Biochemist: A methionine on a loop, next to a helical patch, marks the site on our target, the DUF4913 domain-containing protein from an unclassified Rathayibacter.

The target sequence, possibly a single domain, is: MSDEDLFDVDMDPVRLHPVEVEDMDEEEAPGTYFGSADEWVRKFLRPSYRRRVTAKGQAAGDRWAAEWWTSVEALTRIEALWRMWEETHTSAGSLSAYWINHLDSHMRVLLSPSGPFATSRDENRPGDLLPYTAPPTGMFPPDTQD

The starting 78-residue minibinder is: SALEAYRRLVEAAKERIERASDEEVLAVYSEAFMELLRALLGAQRSGSPDAEEIERLFVALYNRFKDRLFRVFERQNR

Computed backbone of the complex, before any changes:
């Protein structure tokens, strides 16, 4: 679990699951605003987190790859960012803490010239969205928000 | 064939990842993932008739292990 469970690693109320008191329809409402980390990247991260990125061999600057899903580190950090976003977007007043404690922290690592995208040849212009290329079909669940 | 060679790589990777301890699994998976990804991208760039099935095999391996990888990642980054 994330940092929210630091008081007790098992403070998650999931251990209080009733015996499926209602006749649970399996996997019904997923309860998430986005269907996957990839949908979250396209519809939240890219519009909200714009950074100029430079290609390998250019002046010092942030690095990013349009094929972000080719990095296991990025897959796991982006998944964590998406899951935490899902938890915080339903709570008033949590957004600033999310940006400072989670979004900025992970993105600083991912954009680092020595990070997972150090060898990327992708680049953009100031104010542009981070470069993006769709992952292989089936790698992420279908979008929820259209 | 290129497709049969890819299937063998996937099965070998799956066995290695399944045997890996939680302490090892991120590294083991990352190595296998990169090898299989490079082969997929190579097949796509060459226009191989097998590229679509190779892609499906790659995606299936990712989906098989993604939840374990995330749980291990979270524990190690507490």
């Amino acid at each position: 679990m994330s940092d929210e469970d630091l008081f007790d690693v098992d403070m998650d109320p999931v251990r209080l699951h009733p015996v499926e008191v209602e006749d649970m329809d399996e996997e019904e409402a997923p309860g998430t605003y986005f269907g996957s980390a990839d949908e979250w990247v396209r519809k939240f991260l890219r519009p909200s987190y714009r950074r100029r990125v430079t290609a390998k061999g250019q002046a010092a600057g942030d690095r990013w790859a349009a094929e972000w899903w080719t990095s296991v580190e990025a897959l796991t950090r982006i998944e964590a960012l998406w899951r935490m976003w899902e938890e915080t977007h339903t709570s008033a007043g949590s957004l600033s803490a999310y940006w400072i404690n989670h979004l900025d922290s992970h993105m600083r690592v991912l954009l680092s010239p020595s990070g997972p995208f150090a060898t990327s040849r992708d680049e953009n212009r100031p104010g542009d969205l981070l470069p993006y290329t769709a992952p292989p079909t089936g790698m992420f669940p279908p979008d929820t928000q259209d | 064939s290129a497709l049969e060679a890819y299937r063998r790589l996937v099965e070998a990777a799956k066995e290695r990842i399944e045997r890996a301890s939680d302490e090892e699994v991120l590294a083991v998976y990352s190595e296998a993932f990169m090898e299989l990804l490079r082969a997929l991208l190579g097949a796509q760039r060459s226009g191989s008739p097998d590229a679509e099935e190779i892609e499906r095999l790659f995606v299936a391996l990712y989906n098989r292990f993604k939840d374990r990888l995330f749980r291990v990642f979270e524990r190690q980054n507490r």

Structural biologist: Every structure and binding outcome here is computed, with nothing measured. Each variant is built on and compared with the best design so far, the incumbent.

Biochemist: Should the binder replacements Y62R+R78L be avoided?

Structural biologist: Yes, predicted binding drops sharply. The binder's Y62, on helix 3, rests against target L75 and M139, while its loop residue R78 has no stable partner. A charge probably suits that greasy patch poorly, but the variant has no reliable pose and neither replacement is tested alone.

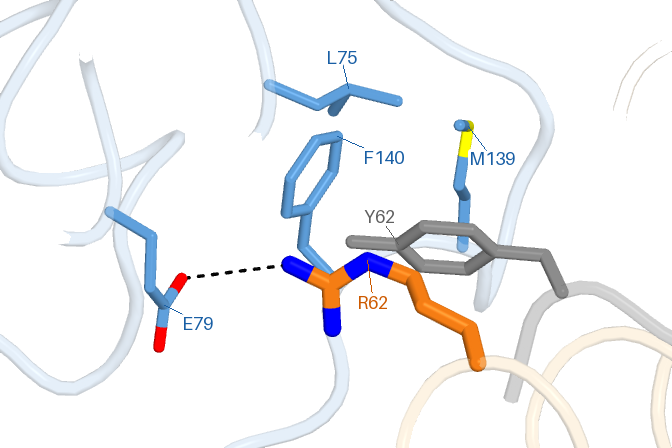
Y62R is shown near target L75, E79, M139 and F140, with the old side chain gray, the new one orange and target residues blue. Dashes in these pictures mark polar contacts in a single prediction; the text follows the consensus of the predictions, so the two can differ.

Biochemist: Does F58W+N63L leave binding unchanged?

Structural biologist: No, predicted binding goes up greatly, and this becomes the incumbent. On binder helix 3, F58 has no lasting contact, whereas W58 reaches target W69 and M139. N63L trades a hydrogen bond to the target's G138 backbone for contact with its P141, and binder V59 leaves G138. More buried nonpolar surface plausibly explains the pair's gain.

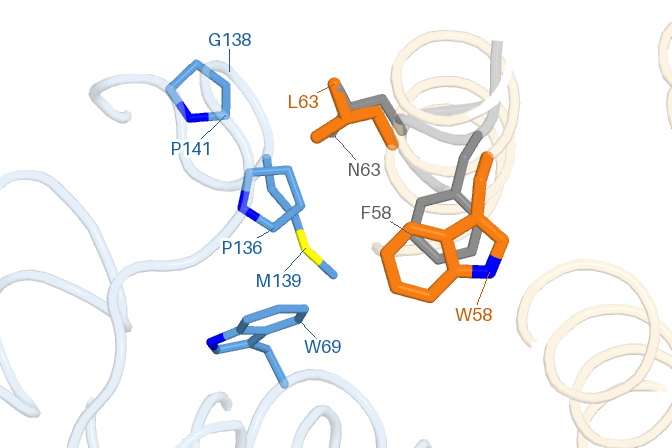
F58W+N63L is shown with target W69, P136, G138, M139 and P141.

Biochemist: Describe the change in predicted affinity resulting from M34D+L41R+F70Y.

Structural biologist: Predicted affinity rises, and all three are carried forward. On binder helix 2, R41 forms a salt bridge with target E67 where leucine had no steady partner, and position 34 still only grazes target T70. Binder Y70 keeps the phenylalanine's contacts with target E79, A80 and R83. The new charge pair is the likeliest contributor, though it isn't isolated.

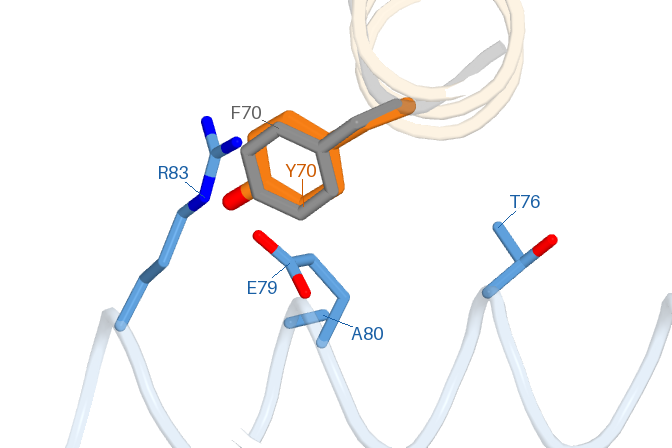
F70Y is shown with target T76, E79, A80 and R83.

Biochemist: I'm curious whether W58I+K66N leaves the target bound more firmly than the incumbent does.

Structural biologist: No, far less firmly in the prediction. In the incumbent, W58 lies against target W69 and M139, and binder K66 pairs with target E79, albeit near the like-charged R83. Removing both the large ring and the charge could be costly, but no dependable pose emerges to show how.

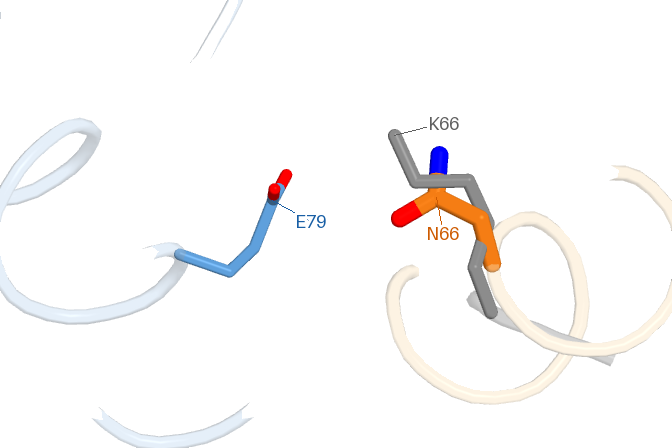
K66N is shown beside target E79.

Biochemist: Should D34H+E55A+Y62I be avoided?

Structural biologist: Yes, modelled binding drops. Binder H34 merely brushes target T70, S71 and V72, and E55A gives up contact with target P136. Y62I keeps target M139 but loses L75, suggesting that the shorter, branched side chain cannot span the two as the ring does. Either loss could contribute.

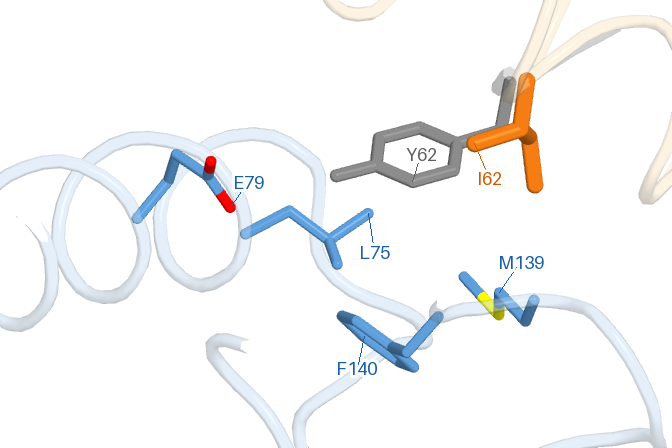
Y62I is shown with target L75, E79, M139 and F140.

Biochemist: Does L63K+L69T+F73Q leave binding unchanged?

Structural biologist: No, computed binding goes down. Binder K63 leaves target P141 for M139 and a hydrogen bond to the G138 backbone. L69T loses a faint touch on target T76, and F73Q abandons target T76, R77 and H106. The pose shifts, bringing binder L26 onto target V72 and binder Y62 onto target F140, while binder D67 loses its salt bridge to target R83. The new contacts apparently cannot repay the lost ones.

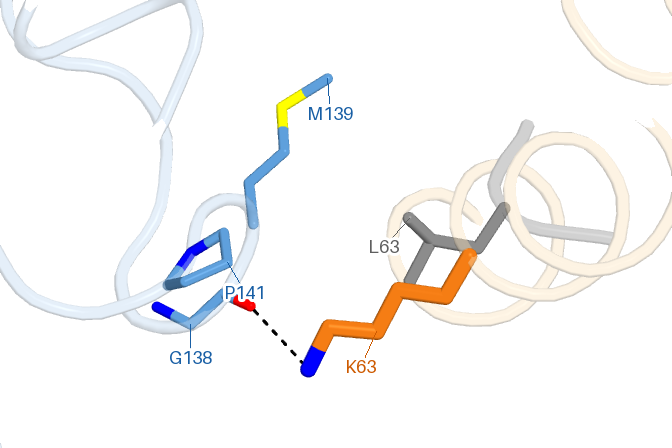
L63K is shown with target G138, M139 and P141.

Biochemist: Describe what Y70F+Q76E does to predicted affinity.

Structural biologist: Predicted affinity holds steady, so the incumbent stays. Either ring at binder position 70 meets target E79, A80 and R83, and binder position 76 makes no consistent contact before or after. The tyrosine hydroxyl looks dispensable, as does the bridge from binder D67 to target R83, which disappears here.

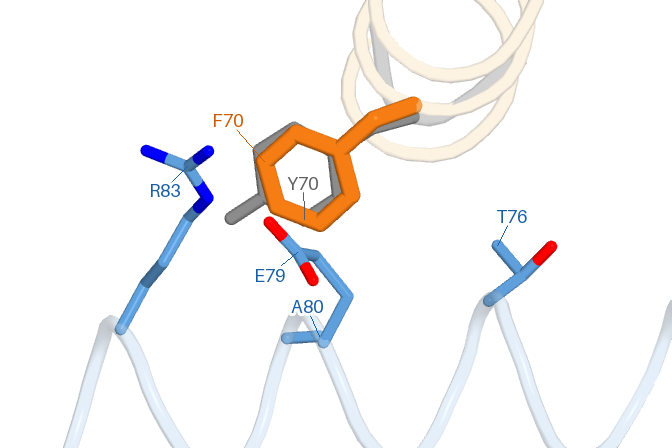
Y70F is shown with target T76, E79, A80 and R83.

Biochemist: I'd appreciate your insight on whether Y70L alone holds the target more firmly.

Structural biologist: No, about as firmly by prediction, and it isn't kept. Leucine covers the same target residues, E79, A80 and R83, and binder F73 also picks up A80. Position 70 seems to need only some bulk against the alanine and the carbon stems of its charged neighbours.

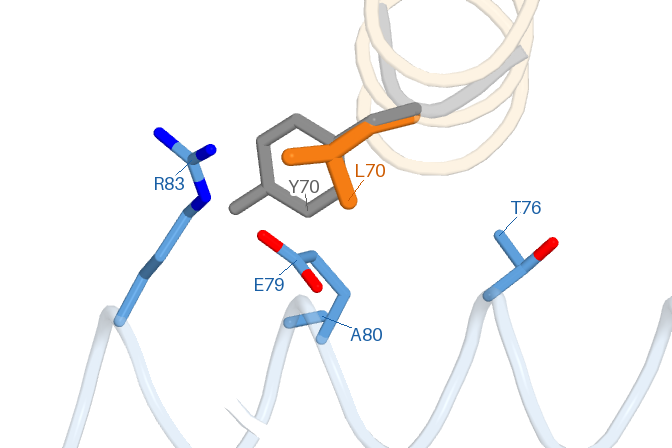
Y70L is shown with target T76, E79, A80 and R83.

Biochemist: Should L37Q+F73N be avoided?

Structural biologist: Yes, predicted binding drops steeply. On binder helix 2, L37Q exchanges packing against target T70 for a hydrogen bond to its backbone. F73N lets go of target T76, R77 and H106. The binder settles differently, gaining some contacts but losing its salt bridges to target E79 and R83. I infer that amides substitute poorly for one or both of these hydrophobic side chains.

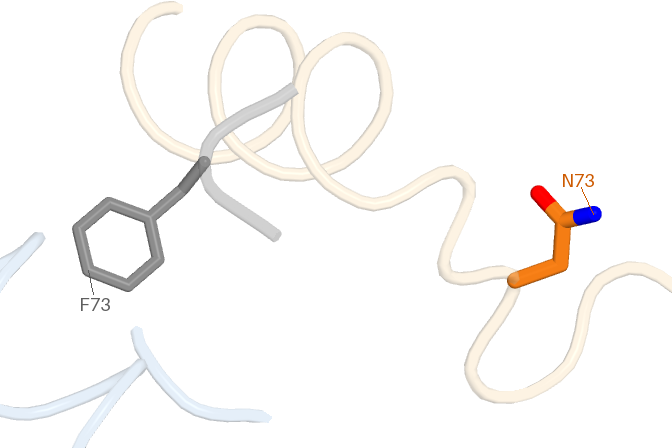
F73N is shown with the old binder laid onto the new pose and no target residue near enough to draw.

Biochemist: Does Y29N+F33A leave binding unchanged?

Structural biologist: No, expected binding goes down a long way. On binder helix 2, Y29 leans on target V72, and F33 covers target T70, V72 and L75. Their smaller successors scarcely reach V72. Uncovering this largely nonpolar patch probably outweighs the gains elsewhere, which include a hydrogen bond from binder Y62 to target E79.

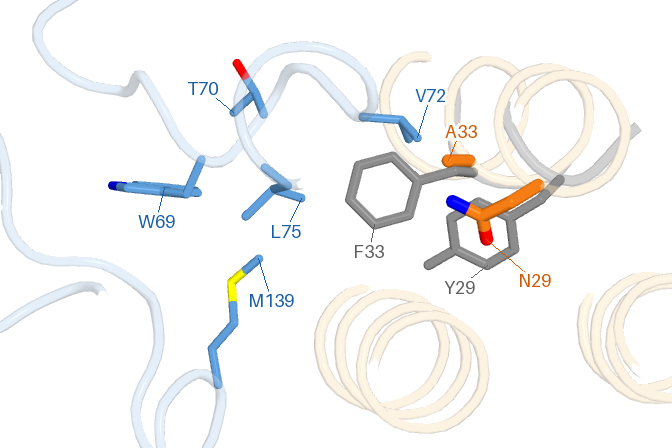
Y29N+F33A is shown with target W69, T70, V72, L75 and M139.

Biochemist: Describe the change in predicted affinity from Y29F.

Structural biologist: Predicted affinity rises, making this the incumbent. Both rings sit against target V72, and binder D67 loses its bridge to target R83. As the sole replacement, removing the hydroxyl earns the credit, but the contacts don't reveal why it helps.

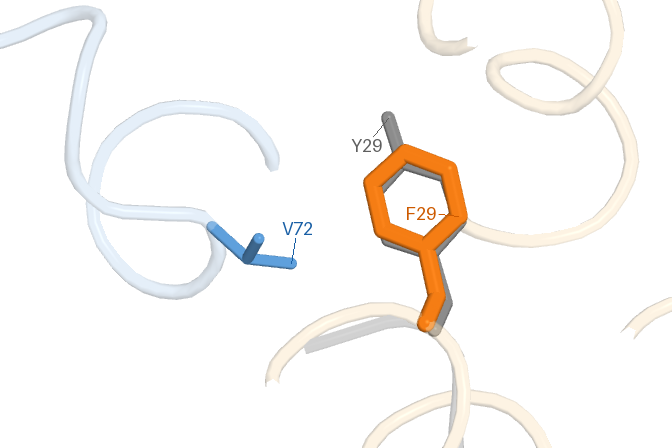
Y29F is shown beside target V72.

Biochemist: I'm curious whether L26F+L63Q grips the target more firmly than the incumbent.

Structural biologist: No, much less firmly, as modelled. Binder F26 makes fuller contact with target T76, and binder Q63 keeps target P141 while hydrogen bonding to the G138 and M139 backbone. However, binder F73 loses target T76 and R77, and binder Y70 loses target A80. Perhaps the new ring displaces F73, or the glutamine's bonds fail to repay the cost of shedding water.

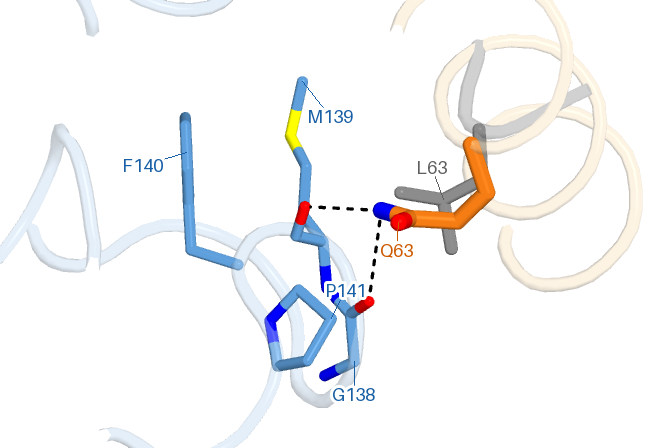
L63Q is shown with target G138, M139, F140 and P141.

Biochemist: Should L26V+Y70L be avoided?

Structural biologist: Not necessarily; it's predicted to be neutral, and the incumbent stands. L26V removes only a marginal touch on target T76, and binder L70 again covers target E79, A80 and R83. Binder D67 regains its bridge to target R83 without evident benefit.

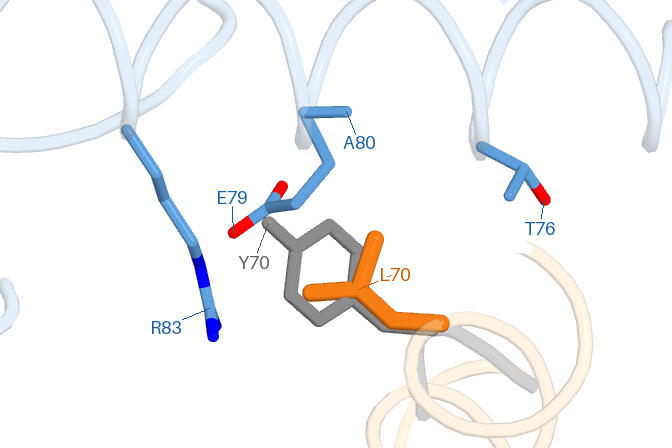
Y70L is shown among target T76, E79, A80 and R83.

Biochemist: Does F29Y+F73M leave binding unchanged?

Structural biologist: No, predicted binding goes down. Binder Y29 still meets target V72, while binder M73 keeps target T76 and adds A80 but loses R77 and H106. A flexible chain may fill that space less well than a ring. Yet F29Y undoes an earlier gain, so methionine's own cost is uncertain.

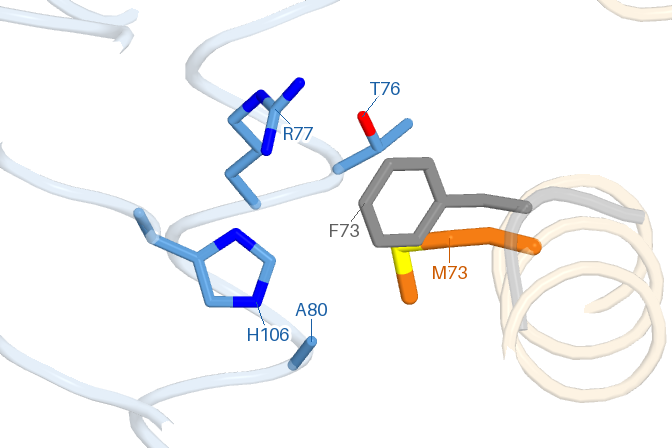
F73M is shown with target T76, R77, A80 and H106.

Biochemist: Describe how predicted affinity responds to L26I+D34N+E55S.

Structural biologist: Predicted affinity holds steady, and none is kept. The binder's slight contact at position 26 moves from target T76 to V72, and its position 34 still skims target T70. E55S loosens contact with target P136, which binder W58 now reaches. All three positions appear peripheral.

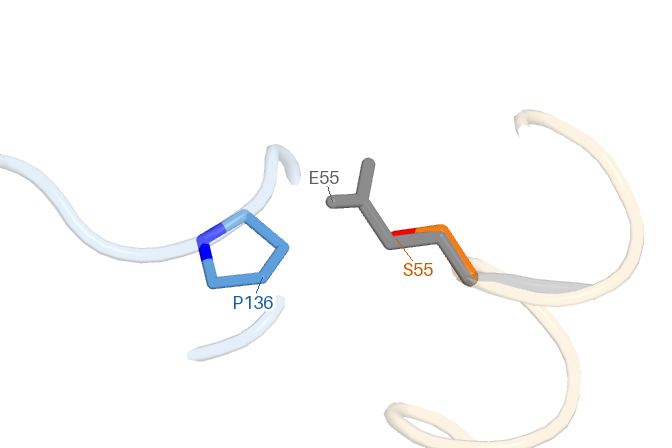
E55S is shown beside target P136.

Biochemist: I'd welcome your view on whether F29H+Y70F leaves the target bound more firmly.

Structural biologist: No, just as firmly in the computation, so the incumbent remains. Binder H29 only grazes target V72, while binder F70 retains target E79, A80 and R83. Since the more polar histidine is tolerated here, hydrophobicity alone seems not to explain the preferences at position 29.

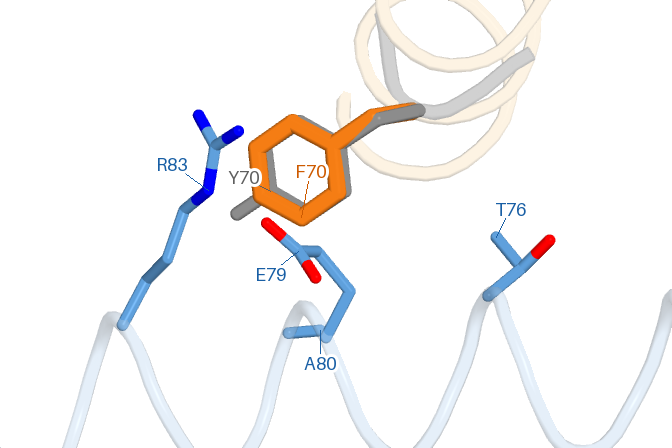
Y70F is shown among target T76, E79, A80 and R83.

Biochemist: Should W58Y+Y70D+F73D be avoided?

Structural biologist: Yes, predicted binding drops. The incumbent's W58 engages target W69, T70 and M139, whereas Y58 just brushes the first two. Binder D70 loses target A80 and R83 and puts a negative charge beside E79, and binder D73 retains only target T76. Thinner packing and repulsion may both contribute.

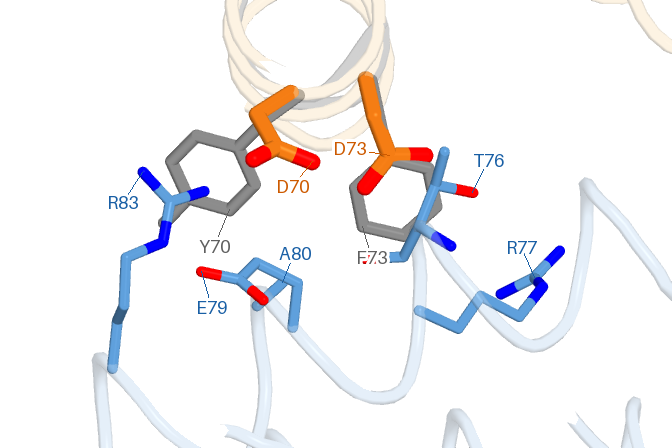
Y70D+F73D is shown with target T76, R77, E79, A80 and R83, with the old binder laid onto the new pose.

Biochemist: Which design comes out best overall?

Structural biologist: The one carrying Y29F+M34D+L41R+F58W+N63L+F70Y. It is predicted to bind far better than the start, with a confidently modelled interface.

Its sequence is: SALEAYRRLVEAAKERIERASDEEVLAVFSEAFDELLRALRGAQRSGSPDAEEIERLWVALYLRFKDRLYRVFERQNR

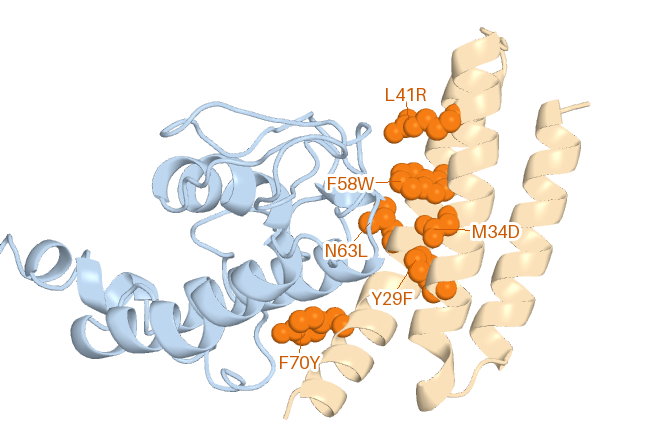
The whole final complex is shown with the target pale blue, the binder pale orange and side chains that differ from the start as orange spheres.

Biochemist: So what does this target want from a binder?

Structural biologist: The predictions favor broad hydrophobic coverage from two binder helices. Helix 2 places F29, F33 and L37 over the target's T70, V72 and L75. Helix 3 brings the large rings of W58 and Y62 around target M139, a leucine at 63 to target P141, and F73 to target T76, R77 and H106. Binder R41 and K66 supply positive partners for target E67 and E79. Most of these assignments rest on combined replacements.

Binder position 70 accepts tyrosine, phenylalanine or leucine, and positions 26, 34 and 55 tolerate modest changes. The predictions favor phenylalanine over tyrosine at 29. They go against variants that shrink or remove the rings at 33, 58, 62 and 73, put an acid beside target E79, or trade the leucines at 37 and 63 for polar side chains, even when those make new hydrogen bonds.